The target is a DUF2218 domain-containing protein from Actinomycetota. Its site is a mostly helical surface rich in arginine, lysine and histidine.

Target sequence: MTGSSFTTQALVATDRPSRYLVQLCKHFGHKIQTVWTEHEGELYFDFGTALLRTRPEGLHITCTTGDAETLDRLADVVERHLVRFGAKDELVVAWTSTGQAA

The starting design, a 94-residue minibinder: GPTEEAIEEARRFLERRVEEEGDEAARAALRFLDSPEGRRRLLAKAAELARLFNGEPPTAEELFDILLGAAKSATGLLSSDDVERIFMAFLESR

Co-folded model of the target and the binder:
């Protein structure tokens, strides 16, 4: 990694990761380019990319942008929507920034 | 059943937004939902989602999001910002 990107990630515990992945991708597909299957999703925002992947323990989310401020913005957008979609499941999103550890 | 209940919940929410806030985008979505063509298109999209998940019907949230997207596509009277605004308000109301 040449160090020009900023990345954060979260693993959201849920027994329905595919359902939330598809919901996020279909919702944002009204506004941005999305590419998805039931196991993987890509959300192409103007200011960064969110990658979604199902895991046995939940939904893995990786956000990548060109600077820290927009990274916080992208992570917040994804989190706000996911938490509201999954309010009944009480989803928790805890972000871990990897910095240069790409 | 669950899909009819979700449709009725969506109708009530949209009616409230029209009545209480004069929300013209919500009015367009409501008219779409109440039309025979709109209802048929919504149900077809709901069935597509259910097939992806072994026949499990959409949740109320999923159905509402499908409704707004279909209304936007079919009528052209809702912007992407309208869809986002109305959808998030629906989630908050639950």
């Amino acid at each position: 990694m040449t160090g020009s990107s900023f990345t954060t990630q979260a693993l959201v515990a849920t027994d329905r990761p595919s359902r939330y992945l598809v919901q996020l991708c279909k919702h944002f597909g009204h506004k941005i380019q999305t590419v998805w299957t039931e196991h993987e999703g890509e959300l192409y925002f103007d200011f960064g990319t969110a990658l979604l992947r199902t895991r046995p323990e939940g939904l893995h989310i990786t956000c990548t942008t060109g600077d820290a401020e927009t990274l916080d913005r992208l992570a917040d957008v994804v989190e706000r929507h996911l938490v509201r979609f999954g309010a009944k499941d009480e989803l928790v999103v805890a972000w871990t920034s990897t910095g240069q550890a790409a | 059943g669950p899909t009819e209940e979700a449709i009725e919940e969506a109708r009530r929410f949209l009616e409230r937004r029209v009545e209480e806030e004069g929300d013209e985008a919500a009015r367009a979505a409501l008219r779409f939902l109440d039309s025979p063509e709109g209802r048929r298109r919504l149900l077809a999209k709901a069935a597509e989602l259910a097939r992806l998940f072994n026949g499990e019907p959409p949740t109320a949230e999923e159905l509402f999001d499908i409704l707004l997207g279909a209304a936007k596509s079919a009528t052209g009277l809702l912007s992407s910002d309208d869809v986002e605004r109305i959808f998030m308000a629906f989630l908050e109301s639950r």

One stretch of the target's site runs from Ser18 to Lys31, with Trp36 and Glu38 nearby, and another supplies His81, Arg84, Phe85 and Lys88. All structures and binding changes here come from a computational model judging predicted interfaces, not from measurements.

Q: Binder Glu62, in helix 4, forms a salt bridge with target Arg19 and rests against Gln23. Is the E62P variant predicted to bind worse than the starting design?

A: Yes, far worse, and the model cannot place it reliably. Proline removes the charge and probably disrupts the helix too.

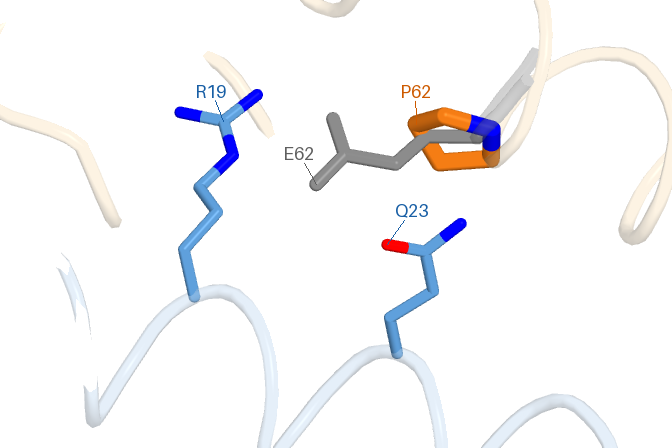
E62P overlaid on the earlier pose, with the old side chain gray, the new one orange, and target Arg19 and Gln23 blue. Dashes in these pictures mark polar contacts in a single prediction; some don't hold up in repeat predictions, and the text doesn't count them.

Q: Binder Leu52, in helix 3, nestles against target Val22, Trp36 and Glu38. How does L52A rate as a modification?

A: Very harmful, the model predicts, with no convincing bound arrangement. Alanine is probably too small to cover this largely hydrophobic patch.

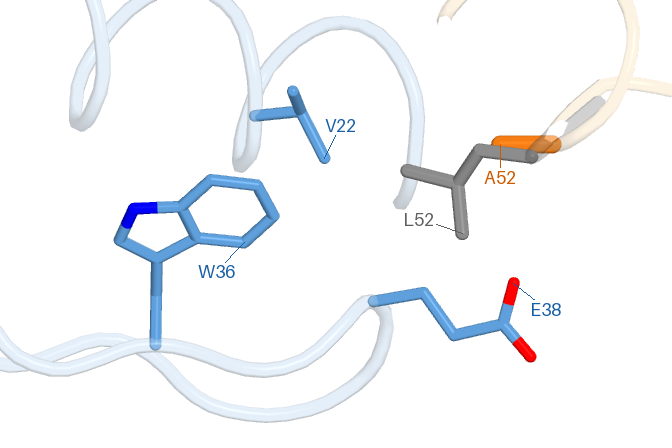
L52A with target Val22, Trp36 and Glu38.

Q: In helix 5, binder Phe87 touches target His27 and Phe85, while binder Met88 touches target His81 and Arg84. Does F87M/M88F make a better binder?

A: Yes, in the prediction, and it becomes the best design so far. Met87 keeps the Phe85 contact, and Phe88 lies against His81 and Arg84, adding a backbone hydrogen bond to the latter. Elsewhere, binder Ile66 gains contact with target Lys26, and binder Ser80 loses its hydrogen bond to target His30. An aromatic ring may suit the flat histidine and arginine groups, but either substitution could be responsible.

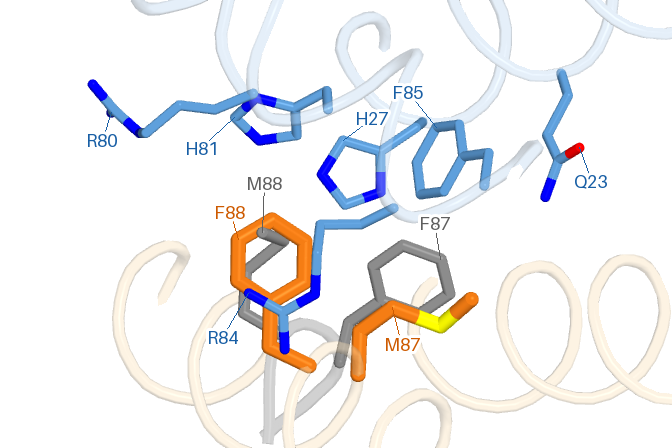
F87M/M88F with target His27, His81, Arg84 and Phe85.

Q: Binder Leu49, in helix 3, only grazes target Arg19, Val22 and Lys26. Can L49F be regarded as beneficial?

A: No, it is predicted to be inconsequential, so leucine stays. The ring settles against Arg19 and Val22, but extra nonpolar contact here seems to add little.

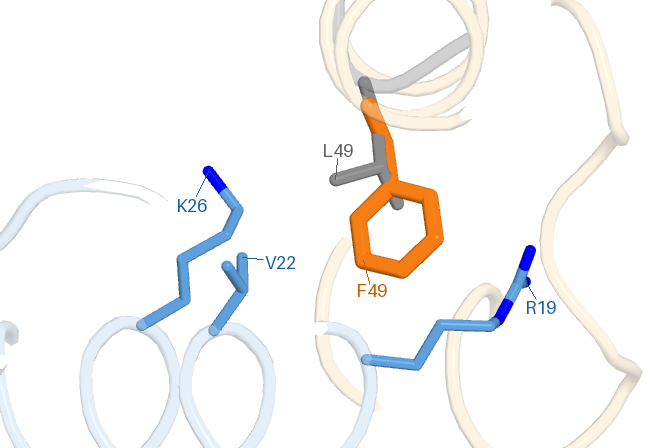
L49F with target Arg19, Val22 and Lys26.

Q: Binder Thr59 sits in a loop, just brushing target Arg19. Is binding preserved with T59D?

A: No, predicted binding falls sharply. Asp59 forms a salt bridge with target Lys88, while the contacts of binder Leu52 with target Val22 and binder Ile66 with target Lys26 disappear. The new pairing may pull the binder out of position.

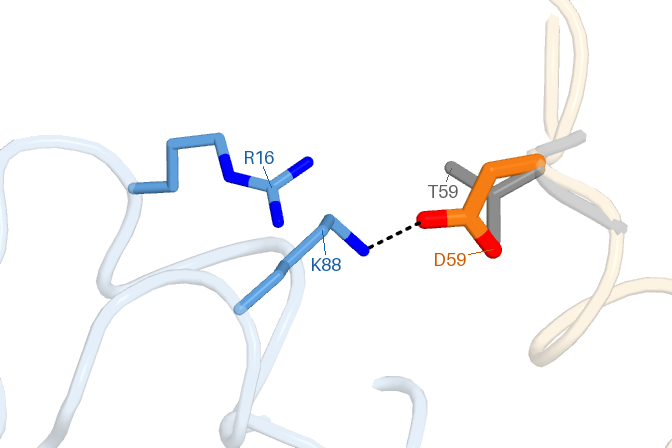
T59D with target Arg16 and Lys88.

Q: This step returns to binder Leu49 and its faint contact with target Arg19, Val22 and Lys26. Does L49H weaken binding?

A: No, computed binding looks unaffected, and the substitution is not kept. His49 leans on Lys26 as binder Ile66 lets go of it, perhaps an even trade.

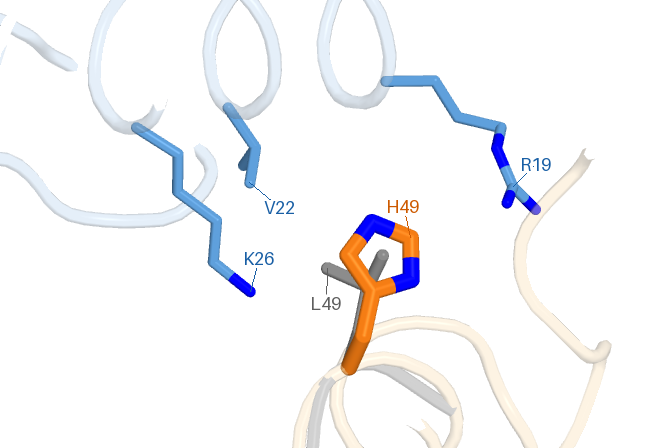
L49H with target Arg19, Val22 and Lys26.

Q: Binder Pro57, in a loop, now skims target Arg19, and binder Phe88 covers target His81 and Arg84. Is P57I/F88T worse than the best design so far?

A: Yes, it is modelled as far worse. Ile57 still hardly reaches Arg19, and Thr88 hydrogen-bonds to Arg84 but leaves His81. Losing the aromatic ring, loosening the loop, or both could explain it.

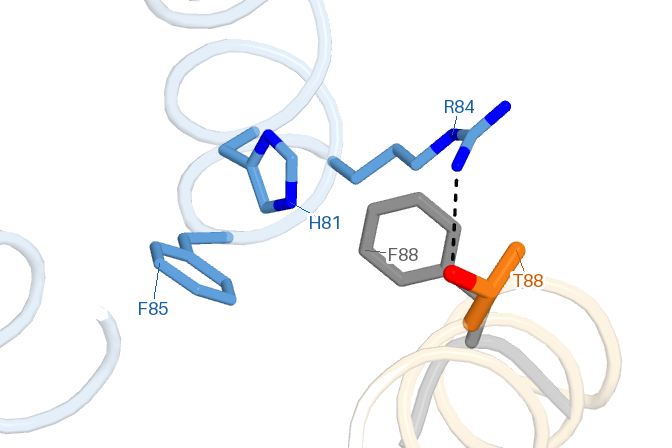
F88T with target His81, Arg84 and Phe85.

Q: Binder Glu62 pairs with target Arg19 and touches Gln23. How does E62D, shorter but equally charged, rate?

A: Very harmful, by the model's estimate. Asp62 keeps the salt bridge but loses Gln23. Target Arg19 gains a hydrogen bond from binder Thr59 and loses its bridge to binder Glu56, while binder Leu52 leaves target Val22. Reach seems to matter here as well as charge.

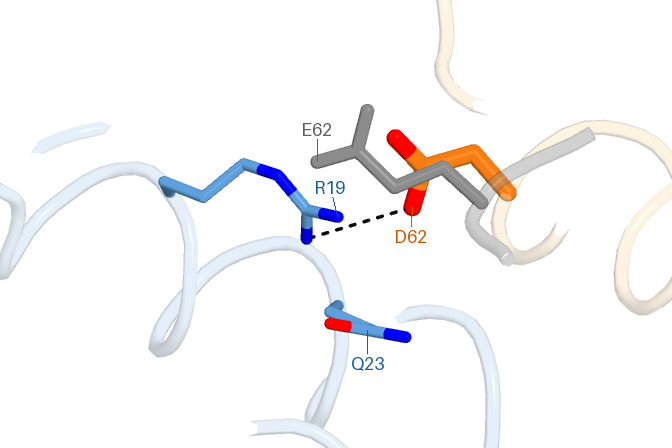
E62D with target Arg19 and Gln23.

Q: Binder Leu49 remains at the fringe of target Arg19, Val22 and Lys26. Does L49Q make a better binder?

A: Yes, it is predicted to, and it joins F87M/M88F in the best design so far. Gln49 hydrogen-bonds to Lys26, although binder Leu52 and Ile66 lose touch with Val22 and Lys26, respectively. An amide oxygen plausibly suits the lysine's charged tip better than either ring tried here.

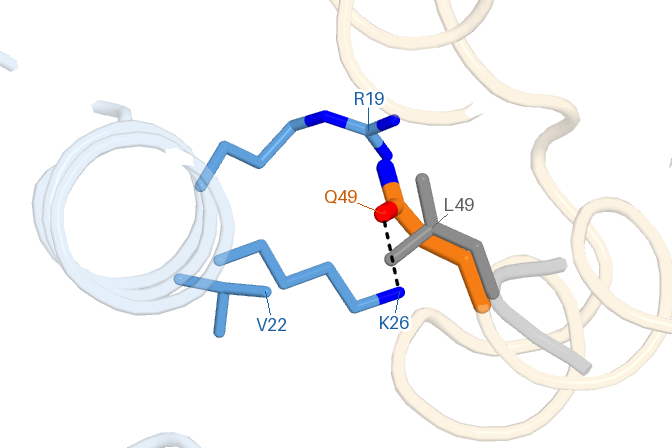
L49Q with target Arg19, Val22 and Lys26.

Q: Binder Asp65, in helix 4, hydrogen-bonds to target His27, and binder Phe88 rests on target His81 and Arg84. Is D65E/F88Y beneficial for engaging the target?

A: No, it is computed to be detrimental. Glu65 adds a hydrogen bond to target His30, and Tyr88 adds others to target Arg80 and His81, but binder Glu62 slips off target Gln23. The larger side chains may buy their bonds at the cost of overall fit.

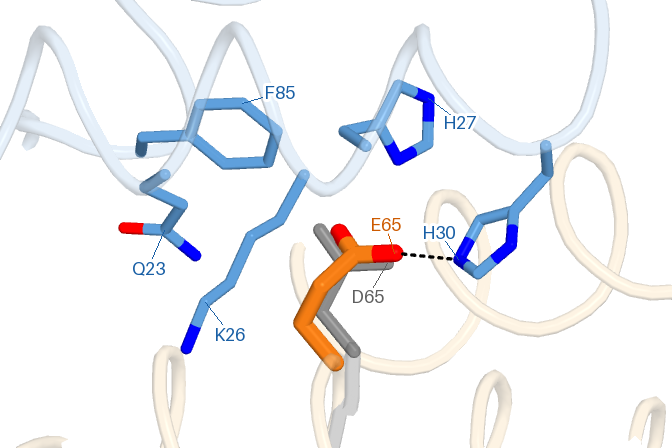
D65E with target Gln23, His27 and His30.

Q: Binder Gly69, in helix 4, scarcely meets target His30, while binder Phe88 lies on target His81 and Arg84. Is binding preserved with G69D/F88E?

A: No, it is greatly reduced in the model. Asp69 gains no real contact, and Glu88 forms a salt bridge with Arg84 but abandons His81. Charge may be a poor replacement for the ring, though Asp69 could share the blame.

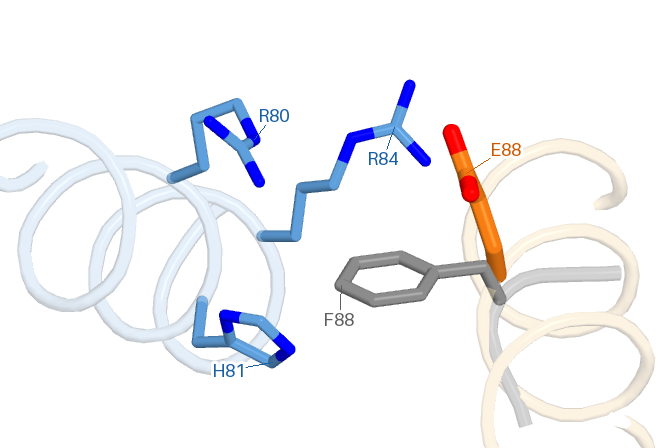
F88E with target Arg80, His81 and Arg84.

Q: Binder Glu92, in helix 5, lies against target Arg84. Does E92D weaken binding?

A: No, predicted binding is about the same, and glutamate stays. Asp92 forms a salt bridge with Arg84, suggesting that either acid can serve.

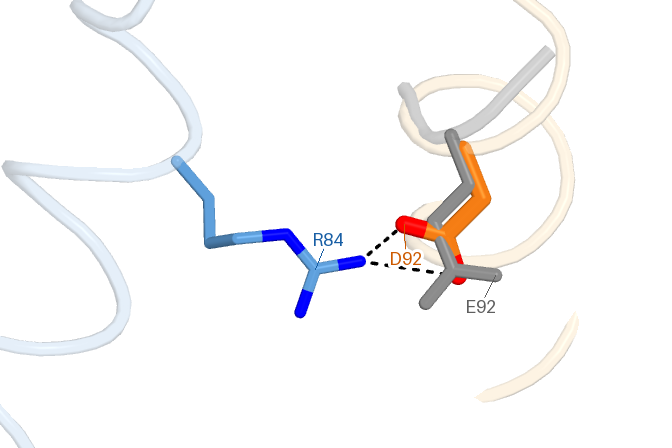
E92D with target Arg84.

Q: In helix 5, binder Glu84 hydrogen-bonds to target His27 and His81, and binder Leu91 touches target Arg84 and Phe85. Is E84R/L91Y worse than the best design so far?

A: Yes, it is predicted to be far worse, and no trustworthy complex emerges. Arginine cannot accept those hydrogen bonds and brings positive charge to a basic surface, a likely cause, though tyrosine may also crowd the site.

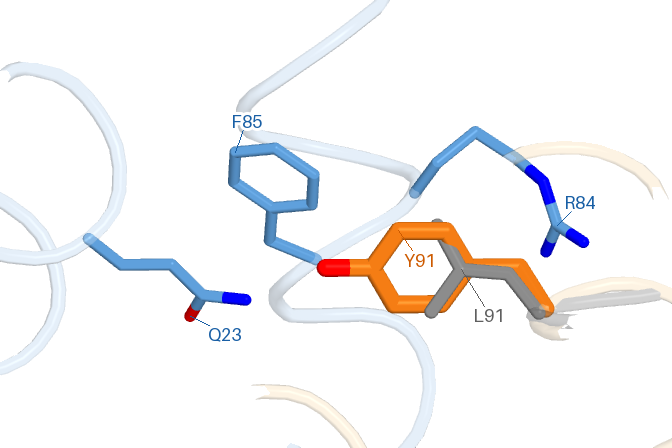
L91Y overlaid on the earlier pose, with target Gln23, Arg84 and Phe85.

Q: Binder Glu62 spans target Arg19 and Gln23, while binder Leu91 sits on target Arg84 and Phe85. How does E62T/L91F rate?

A: Strongly harmful, according to the model. Thr62 hydrogen-bonds to Gln23 but has no bridge to Arg19, while Phe91 keeps leucine's partners and adds a backbone hydrogen bond to Arg84. Among other shifts, binder Leu52 leaves target Trp36. The lost glutamate is the likelier culprit, given the earlier steps at position 62.

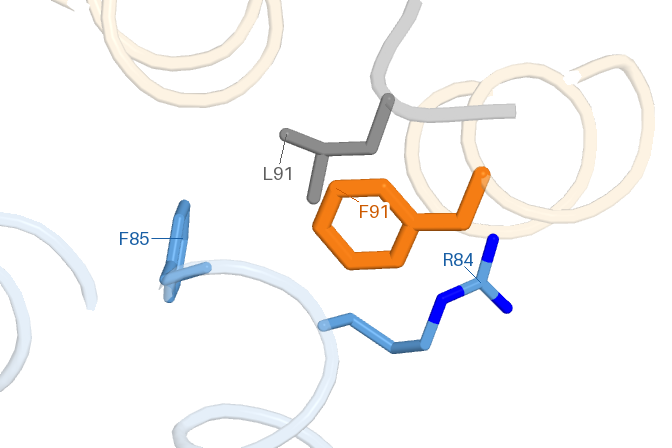
L91F with target Arg84 and Phe85.

Q: In helix 4, binder Ile66 and Lys72 make only glancing contact with target Lys26 and His30, respectively. Does I66E/K72M make a better binder?

A: Yes, predicted binding improves, and both substitutions carry forward. Glu66 forms a salt bridge with Lys26, Met72 settles on His30, and binder Asp65 gains hydrogen bonds to His30, though binder Met87 leaves target Phe85. Adding an acid and removing a lysine both plausibly suit this basic surface, and their effects cannot be separated.

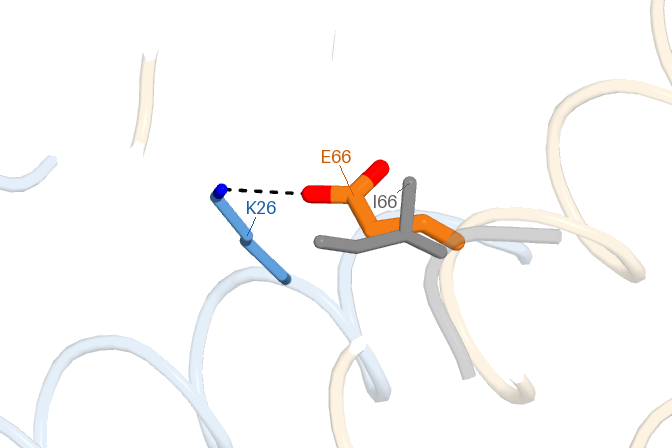
I66E with target Lys26.

Q: Binder Leu52 now rests on target Trp36, and binder Glu62 still holds target Arg19 and Gln23. Can L52Y/E62A be regarded as beneficial?

A: No, it is modelled as highly detrimental. Tyr52 reaches target Glu38 as well as Trp36, but Ala62 loses the salt bridge, and hydrogen bonds to target Lys26 and His30 vanish. Removing Glu62 may be enough to explain this, so the tyrosine's effect remains unclear.

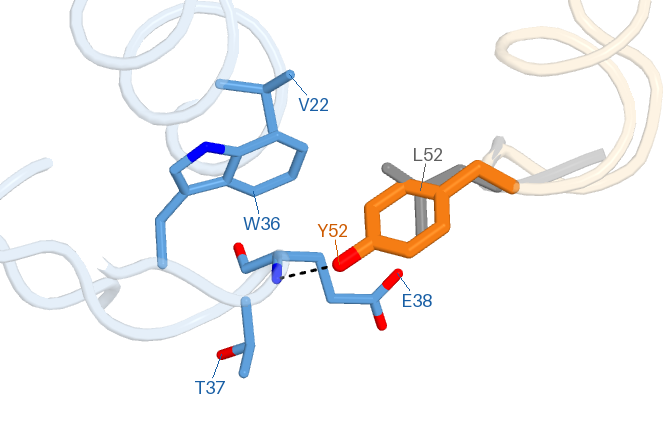
L52Y with target Val22, Trp36 and Glu38.

Q: Binder Glu84 hydrogen-bonds to target His27 and His81 and presses against the latter. Is binding preserved with E84N?

A: No, it is predicted to drop. Asn84 keeps the hydrogen bonds but not the close fit against His81, so glutamate's length or charge probably contributes.

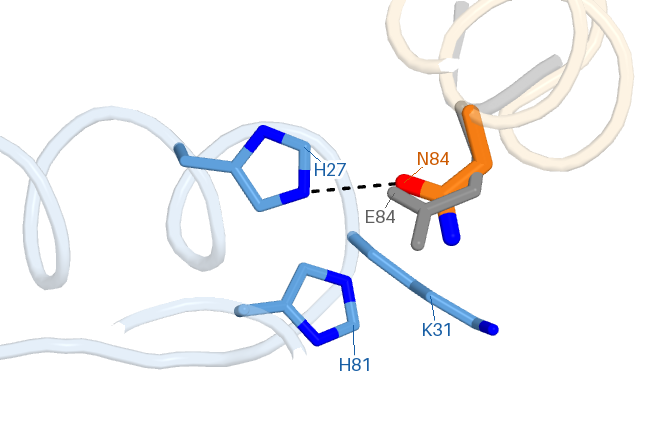
E84N with target His27, Lys31 and His81.

Q: Binder Lys45, in helix 3, and Ile86, in helix 5, have no consistent contact with the target. Does K45R/I86L weaken binding?

A: No, computed binding looks unchanged, and the pair is not kept. Leu86 stays out of the interface, while Arg45 brings its positive charge against target Lys26. That lysine trades binder Gln49 and Glu66 for a salt bridge with binder Glu48, so gains and losses may cancel.

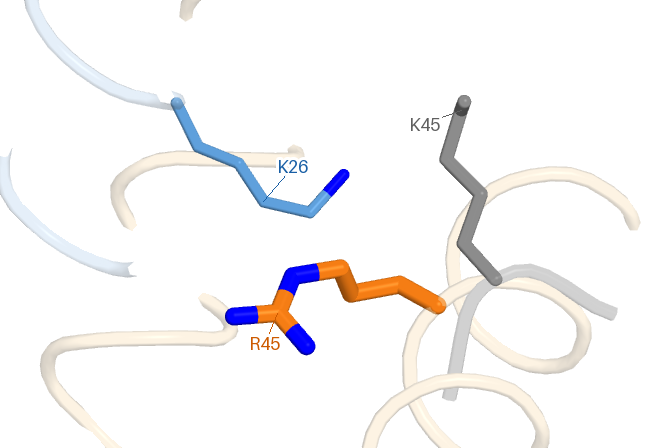
K45R with target Lys26.

The best design overall carries L49Q/I66E/K72M/F87M/M88F. It has a confidently modelled interface and is predicted to bind far better than the start.

Final sequence: GPTEEAIEEARRFLERRVEEEGDEAARAALRFLDSPEGRRRLLAKAAEQARLFNGEPPTAEELFDELLGAAMSATGLLSSDDVERIMFAFLESR

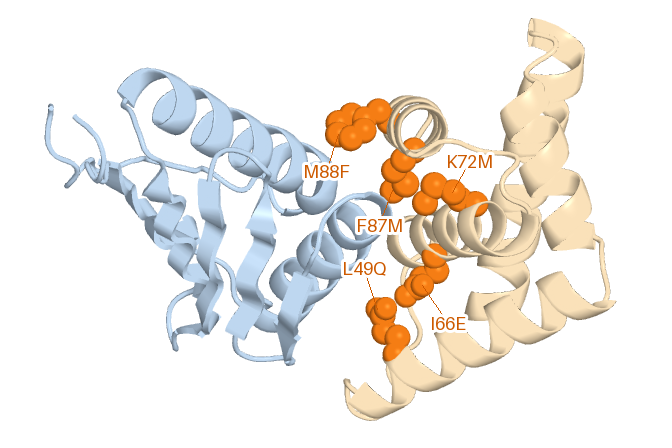
The final complex, with the target pale blue, the binder pale orange and the substituted side chains as orange spheres.

So what does this target want? The predictions favor well-placed acids facing its basic residues and histidines. Binder Glu62 has the charge and reach for target Arg19 and Gln23, and binder Glu84 and Asp65 serve the histidines. Target Lys26 suits glutamine at binder position 49 and probably glutamate at 66, while position 92 accepts either acid.

They also favor nonpolar cover: binder Leu52 on target Trp36 and, judging from paired substitutions, binder Phe88 on target His81 and Arg84 and binder Met72 on target His30. On the binder, they argue against replacing Glu62, even with aspartate, shrinking Leu52, neutralizing or reversing the charge of Glu84, putting aspartate at loop position 59 and, less certainly, making position 88 polar. A new salt bridge or hydrogen bond seems to help only when the main contacts around it survive.